User: The target is a MADF domain-containing protein from the ant Cyphomyrmex costatus, possibly just one domain of it, and the binder is a nanobody.

Target: MTKTVKSGGKQIENEYNEKLIAAVQERPPLYDCRLPLKSRNNLKKEALWKEVANIVQGDDDCDRVRKRWTQLRDSYVKARRKKRQYIPSGSAAAAADELKNTKFSFTWFNQLQFLDDVLQQVP

Starting nanobody: QVQLVESGGGLVQAGGSLRLSCAASGADSDLYRTTWFRQAPGKEREFVAAVDNTLGITTYLPSVKGRFTISRDNAKNTVYLQMSSLKPEDTAVYYCGGYKYPDSNDLEDVDYWGQGTQVTVSS

Predicted structure:
């Protein structure tokens, strides 16, 4: 809240990203590779992306929402991998990892945790 | 590695105009967001304007909104800051900052900095 006056368009970006994450979360075929291939075909996924584009931006520009989703998912995967590498059981590098923890934060980390089940065994 | 090079600074009288350029080069120079900051003598570096390179959303410091315009030329991989109606309080070193990922919106999370360009507005 304290930075909204200084970052009006930044708040709009944050709201965009939050709406996008919520919209994708409600449409599992867009992210859940465990679903049957028939439910994840290109035609069905394109229809779902058009729904997402309409919800988030009020139009049919799927390329923009897909590109932003890829950026967010990749950032989450990167942040998640760094957190998994920090294991507090007897590590000799705990001090160095504490300095790196300030760089592991990712604004939408909590909102993207629904991806954990999909990402666990998929490299 | 991405290199950011600012240009276009100089001395201008109050009410005048300048256009700053931030040219990005190097491997993987497709940035998530490009941001202008400025730092006046004895003050902290402050946000001026940003453009989301995917969505085109722009953000401005309230005191420059309506006077400054940020834009991007994708073909040249260059972001511009058009400054008009300049005031002596706009005097500062202007820095271009680049964000590689949407990890944060804060100054401390800028991934790449330019060296800065001096803008001096005389009364």

Where is the site?

Reply: It is mainly helical, involving the target's Gly9, Ile12, Glu13 and Tyr16, and a stretch from Arg64 to Lys78. Every structure and binding outcome here comes from prediction, with nothing measured. Numbering is sequential along each chain, without an antibody scheme. Each trial mutates the parent, meaning the best design so far.

User: Would Leu55Asn with Asn105Gly make the binder better?

Reply: Probably not; it looks worse. In the parent, CDR2's Leu55 rests against the target's Tyr16, Arg64 and Arg68, while CDR3's Asn105 has no consistent partner. The variant cannot be placed reliably. Losing the hydrophobic leucine is a plausible cause, though the mutations are not separated.

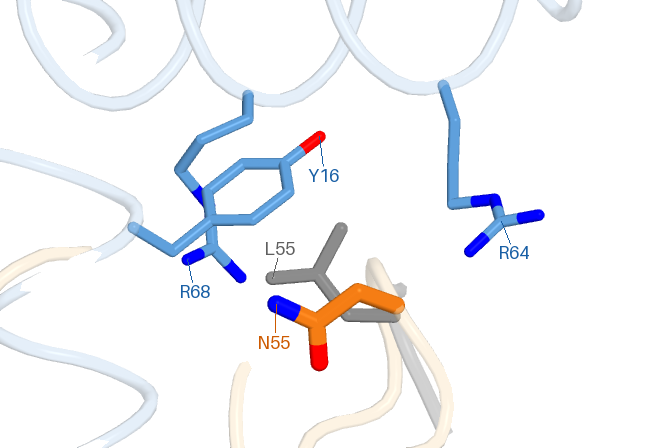
Leu55Asn overlaid on the parent's pose by target Tyr16, Arg64 and Arg68, with the old side chain gray, the new orange and the target blue. The close-ups each come from a single predicted structure, whose polar contacts are dashed; the text counts only contacts that most of the models share.

User: Is Tyr32Leu with Asp52Ser favourable for binding?

Reply: No, it is predicted to be unfavourable. CDR1's Tyr32 lies against the target's Arg68 and Gln71. CDR2's Asp52 forms a salt bridge with that arginine, although it also sits near the target's like-charged Glu13. The variant's pose is uncertain, and either loss could be responsible.

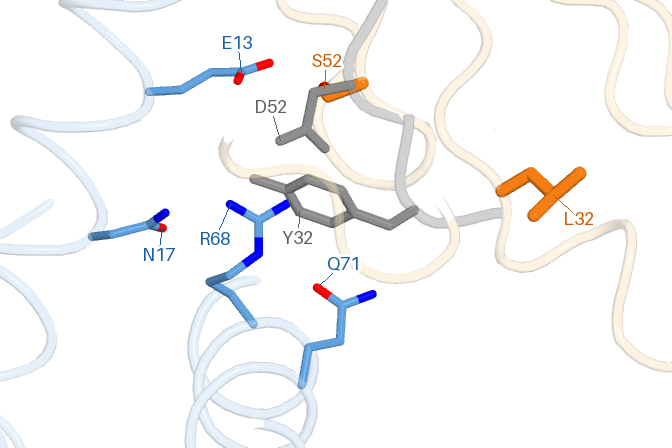
Tyr32Leu and Asp52Ser overlaid on the parent's pose, with target Glu13, Arg68 and Gln71.

User: Does Thr54Val with Asn105Glu impair binding?

Reply: No, predicted binding improves, and this becomes the parent. In CDR2, valine keeps threonine's contact with the target's Lys67 but gives up its hydrogen bond to Gln71. The binder's Leu55 also leaves the target's Arg64. The new Glu105 makes salt bridges with the target's Lys6 and Lys10, despite approaching Glu13. Either mutation may account for the gain.

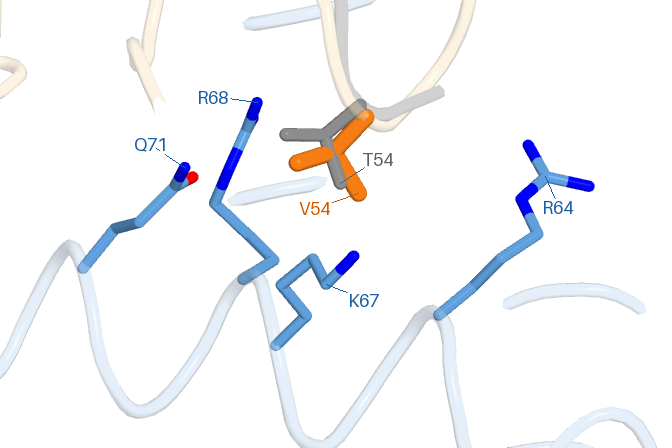
Thr54Val beside target Arg64, Lys67, Arg68 and Gln71.

User: Would Leu31Gln with Tyr32Thr improve it?

Reply: Probably not; it looks worse. CDR1's Leu31 only grazes the target's Gln71, and glutamine finds no regular partner. In this parent, Tyr32 hydrogen-bonds to the target's Glu13 and touches Arg68 and Gln71. Threonine reaches only Gln71, perhaps being too short. Contacts gained elsewhere, with the target's Arg64 and Phe106, apparently do not compensate.

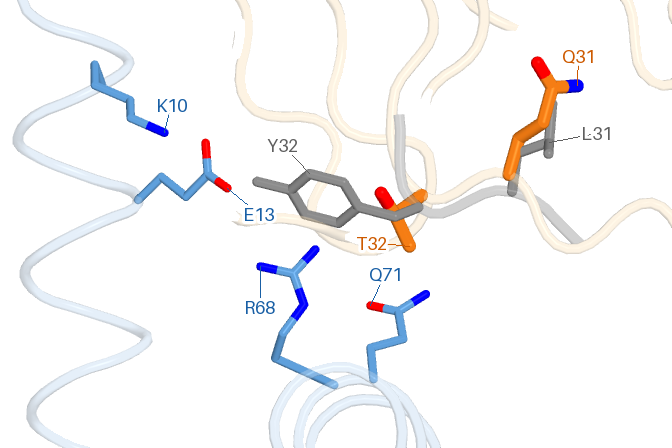
Tyr32Thr and Leu31Gln with target Glu13, Arg68 and Gln71.

User: Is Leu55Asp a favourable change?

Reply: No, it is predicted to be strongly unfavourable. Leucine nestles against the target's Tyr16 and Arg68, whereas aspartate leaves no dependable pose. Nearby arginines might seem to invite an acid, but this spot probably needs nonpolar contact with the ring and the arginine's carbon chain. The target's Glu13 may also repel it.

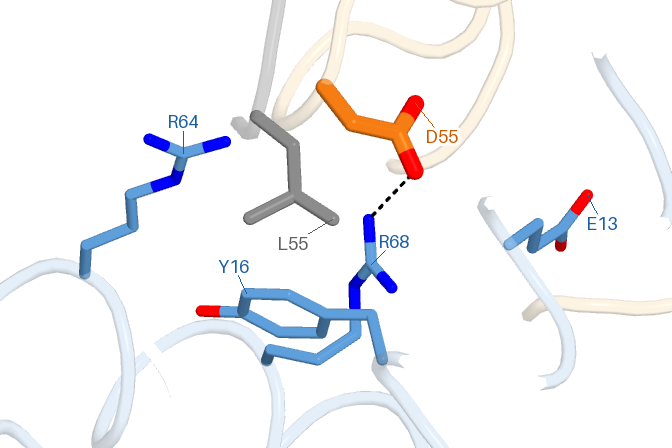
Leu55Asp with target Glu13, Tyr16, Arg64 and Arg68.

User: Does Tyr32Phe impair binding?

Reply: Yes, predicted binding suffers, and the binder's placement becomes uncertain. Phenylalanine keeps the ring that meets the target's Arg68 and Gln71 but lacks the hydroxyl. That suggests the hydrogen bond to the target's Glu13 matters.

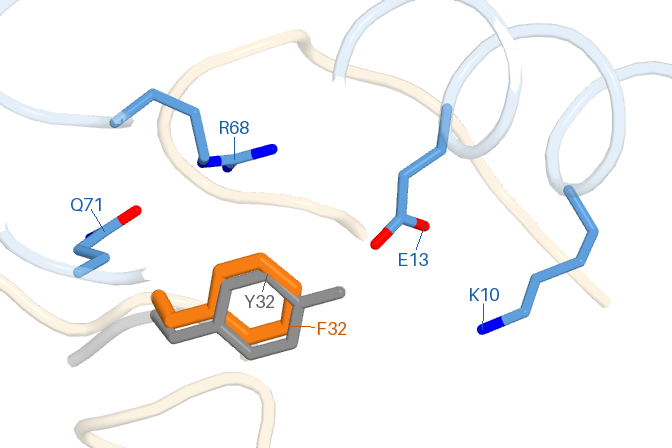
Tyr32Phe with target Glu13, Arg68 and Gln71.

User: Would Tyr32Asp with Ile57Leu make it better?

Reply: Probably not; it looks far worse, with no trustworthy pose. Aspartate removes the binder's tyrosine and puts negative charge near the target's Glu13. CDR2's Ile57 fits against the target's Gly9, Ile12 and Glu13, and leucine branches differently, but its share of the damage is unknown.

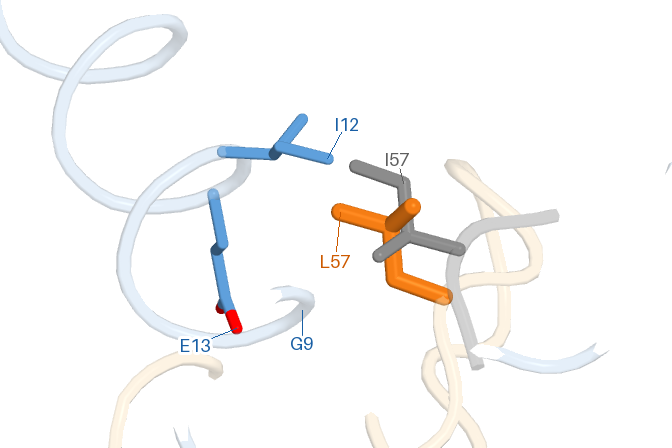
Ile57Leu beside target Gly9, Ile12 and Glu13.

User: Is Tyr99Lys with Ser104Asp favourable?

Reply: Yes, it is predicted to be favourable, and both carry forward. Neither original CDR3 residue engages the target consistently, nor does the new Lys99. Asp104 gains a backbone hydrogen bond with the target's Lys10, while the binder's Glu105 loses its salt bridge there. This exchange does not clearly explain the improvement.

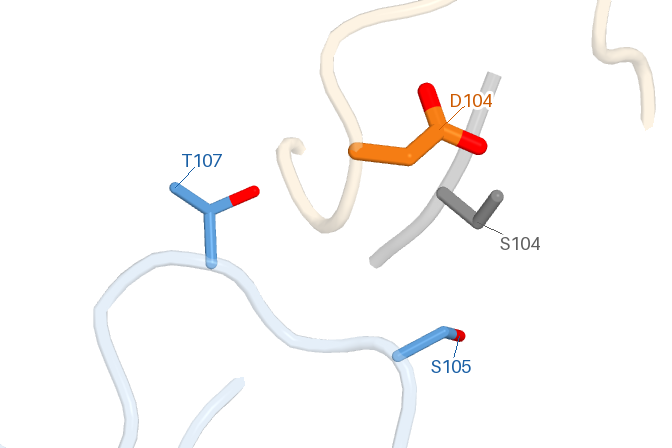
Ser104Asp near target Ser105 and Thr107.

User: Does Glu108Asp impair binding?

Reply: No; predicted binding is left intact, and the parent stays. This CDR3 mutation shortens the side chain while keeping its charge, and neither version holds a contact with the target.

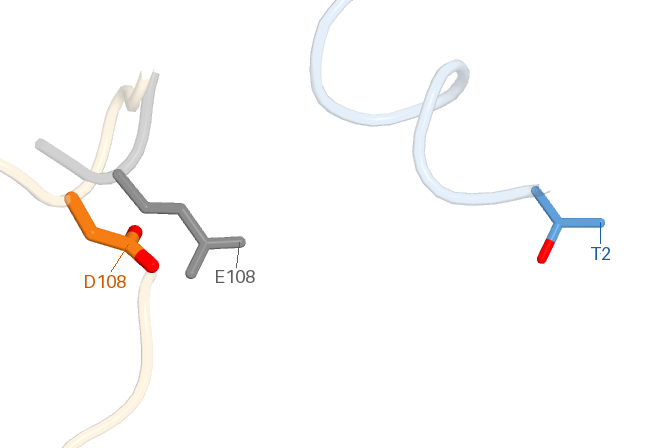
Glu108Asp with target Thr2.

User: Would Pro102Leu make the binder better?

Reply: Probably, yes, so it joins the parent. CDR3's proline touches the target's Gln71 and Leu72. Leucine keeps Gln71, trades Leu72 for Arg68 and Trp108, and makes a backbone hydrogen bond with Ser75. Longer nonpolar reach and a backbone freed from proline's ring may both help. Elsewhere, the binder's Leu55 gains the target's Glu13, and its Asp104 loses the bond with Lys10.

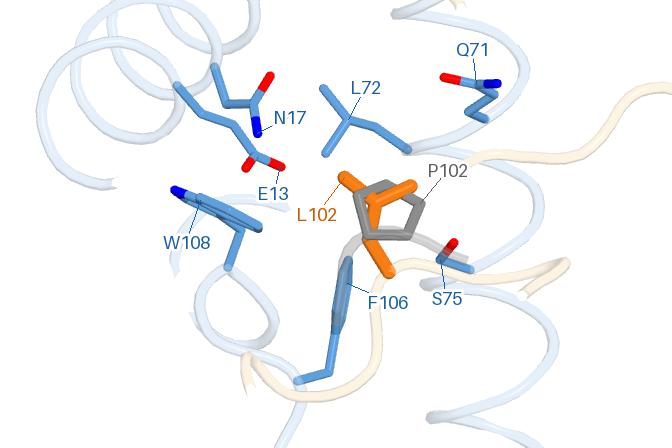
Pro102Leu with target Gln71, Leu72, Ser75 and Trp108.

User: Is Glu105Asn favourable?

Reply: It is predicted to be neutral, so glutamate stays. In this parent, Glu105 again forms a salt bridge with the target's Lys10 and also hydrogen-bonds to Thr107. Asparagine merely brushes the target's Lys103, but the binder's Asp104 takes up hydrogen bonding with Thr107, which may offset the loss.

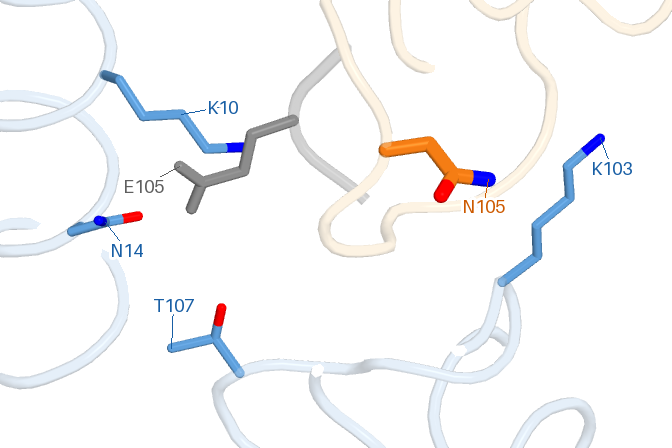
Glu105Asn with target Lys10, Lys103 and Thr107.

User: Does Tyr32Asn with Leu55Met impair binding?

Reply: Yes, severely in the prediction, which yields no reliable pose. Asparagine is probably too short to reproduce tyrosine's hold on the target's Glu13 and Arg68. Methionine is hydrophobic but more flexible than the leucine lying against the target's Glu13, Tyr16 and Arg68. Its own effect remains unresolved.

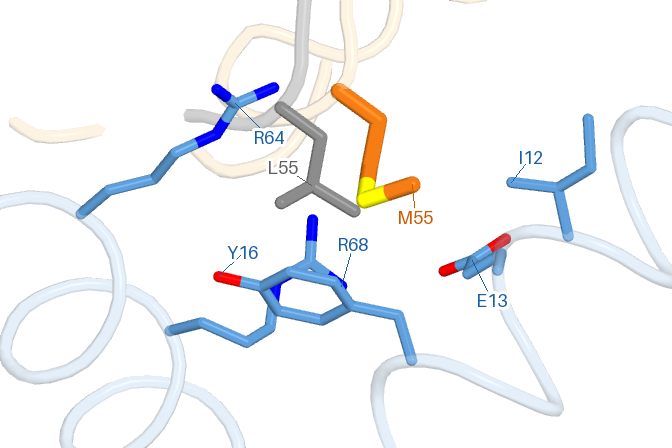
Leu55Met with target Glu13, Tyr16 and Arg68.

User: Would Leu55Phe with Ile57Gln improve it?

Reply: Probably not; it looks far worse. Phenylalanine retains the target's Glu13 and Tyr16 but loses Arg68. Glutamine only skims Gly9, giving up isoleucine's fit against Ile12 and Glu13. The binder's Tyr32 also loses its Glu13 hydrogen bond and Arg68 contact, and its Tyr101 leaves the target's Ser75. Added bulk, added polarity or both may disturb the fit.

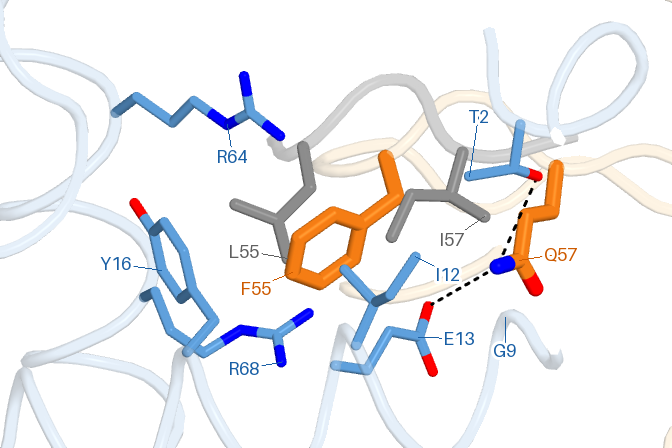
Leu55Phe and Ile57Gln with target Gly9, Ile12, Glu13, Tyr16 and Arg68.

User: Is Val110Ala favourable?

Reply: It is predicted to be neither favourable nor harmful, and is not kept. This CDR3 position stays clear of the target with either side chain.

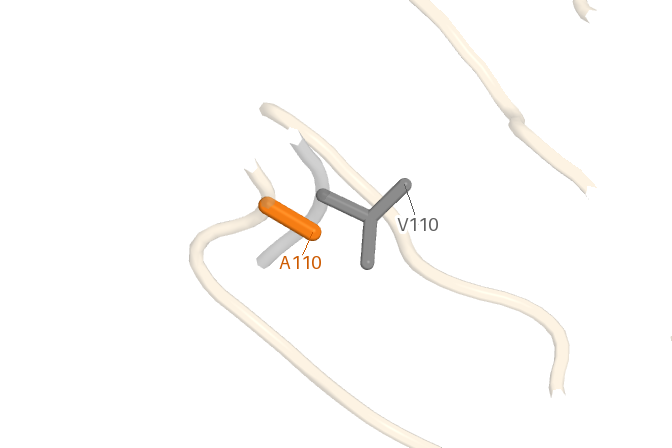
Val110Ala, with no target residue close enough to draw.

User: Does Leu102Ile with Glu108Asp impair binding?

Reply: No, predicted binding improves, giving a new parent. Isoleucine keeps leucine's contacts and adds the target's Leu72 and Phe106. The pose shifts: the binder's Val54 reaches the target's Arg68, its Asp104 meets Phe106 and hydrogen-bonds to Thr107's backbone, and its Glu105 stops leaning on Lys10. The binder's Asp108 still has no partner and was neutral alone in an earlier parent, so isoleucine's shape is the likelier cause.

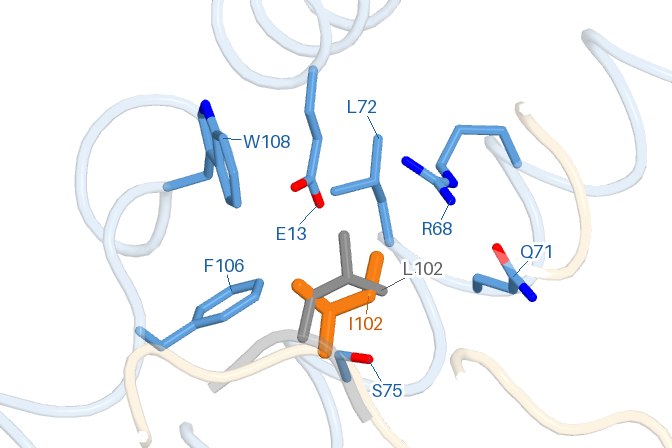
Leu102Ile with target Leu72, Ser75, Phe106 and Trp108.

User: Would Tyr32Gly with Ile102Phe make it better?

Reply: Probably not; it looks far worse and cannot be positioned with confidence. Glycine removes the side chain that engages the target's Glu13 and Arg68. Phenylalanine may crowd isoleucine's space by the target's Leu72, Phe106 and Trp108, but losing tyrosine could be explanation enough.

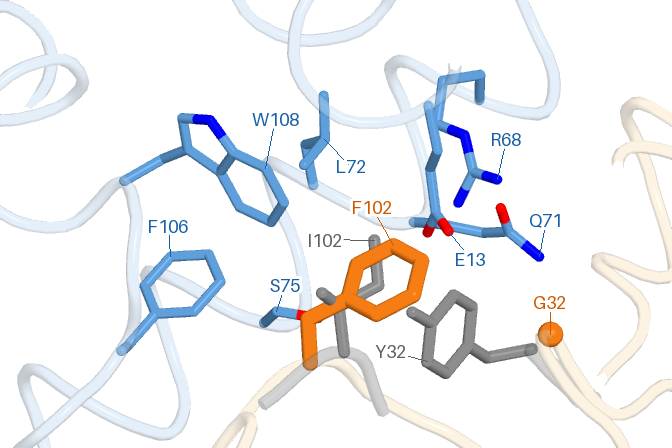
Ile102Phe and Tyr32Gly with target Glu13, Arg68, Leu72, Phe106 and Trp108.

User: Which design is best overall?

Reply: The one carrying Thr54Val, Tyr99Lys, Pro102Ile, Ser104Asp, Asn105Glu and Glu108Asp. It is predicted to be far better than the start, with a confidently modelled interface.

Final nanobody: QVQLVESGGGLVQAGGSLRLSCAASGADSDLYRTTWFRQAPGKEREFVAAVDNVLGITTYLPSVKGRFTISRDNAKNTVYLQMSSLKPEDTAVYYCGGKKYIDDEDLDDVDYWGQGTQVTVSS

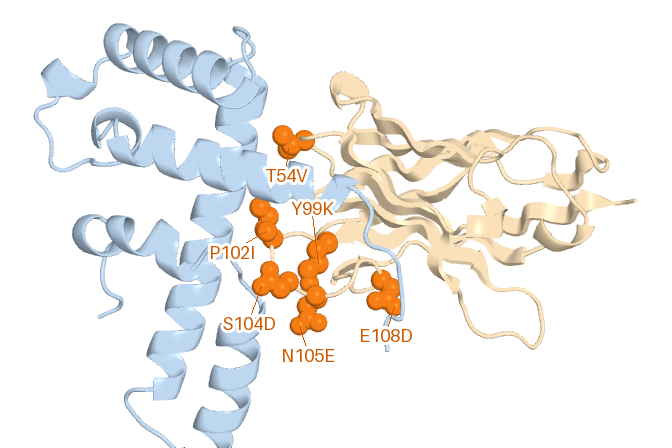
The final complex, with the target pale blue, the binder pale orange and side chains differing from the start as orange spheres.

User: What does this target want from a binder?

Reply: The predictions favour tyrosine at binder position 32, offering a hydroxyl to the target's Glu13 and a ring to Arg68. They also favour branched aliphatic side chains along the helices: Leu55 against the target's Tyr16 and Arg68, Ile57 against Gly9 and Ile12, and Ile102 among Leu72, Phe106 and Trp108.

Around these, the binder's Val54 lies along the target's Lys67 and Arg68, Asp52 pairs with Arg68, Tyr101 covers Asp74, Ser75 and Lys78, and Asp104 hydrogen-bonds to the target's Ser105 to Thr107 stretch. None of those four is tested alone. Binder positions 105, 108 and 110 tolerate the single changes tried.

The clearest things to avoid are replacing Tyr32, even with phenylalanine, and putting an acid at 55. The predictions also disfavour the other replacements at 55 and 57, and phenylalanine at 102, though those come only paired with other mutations.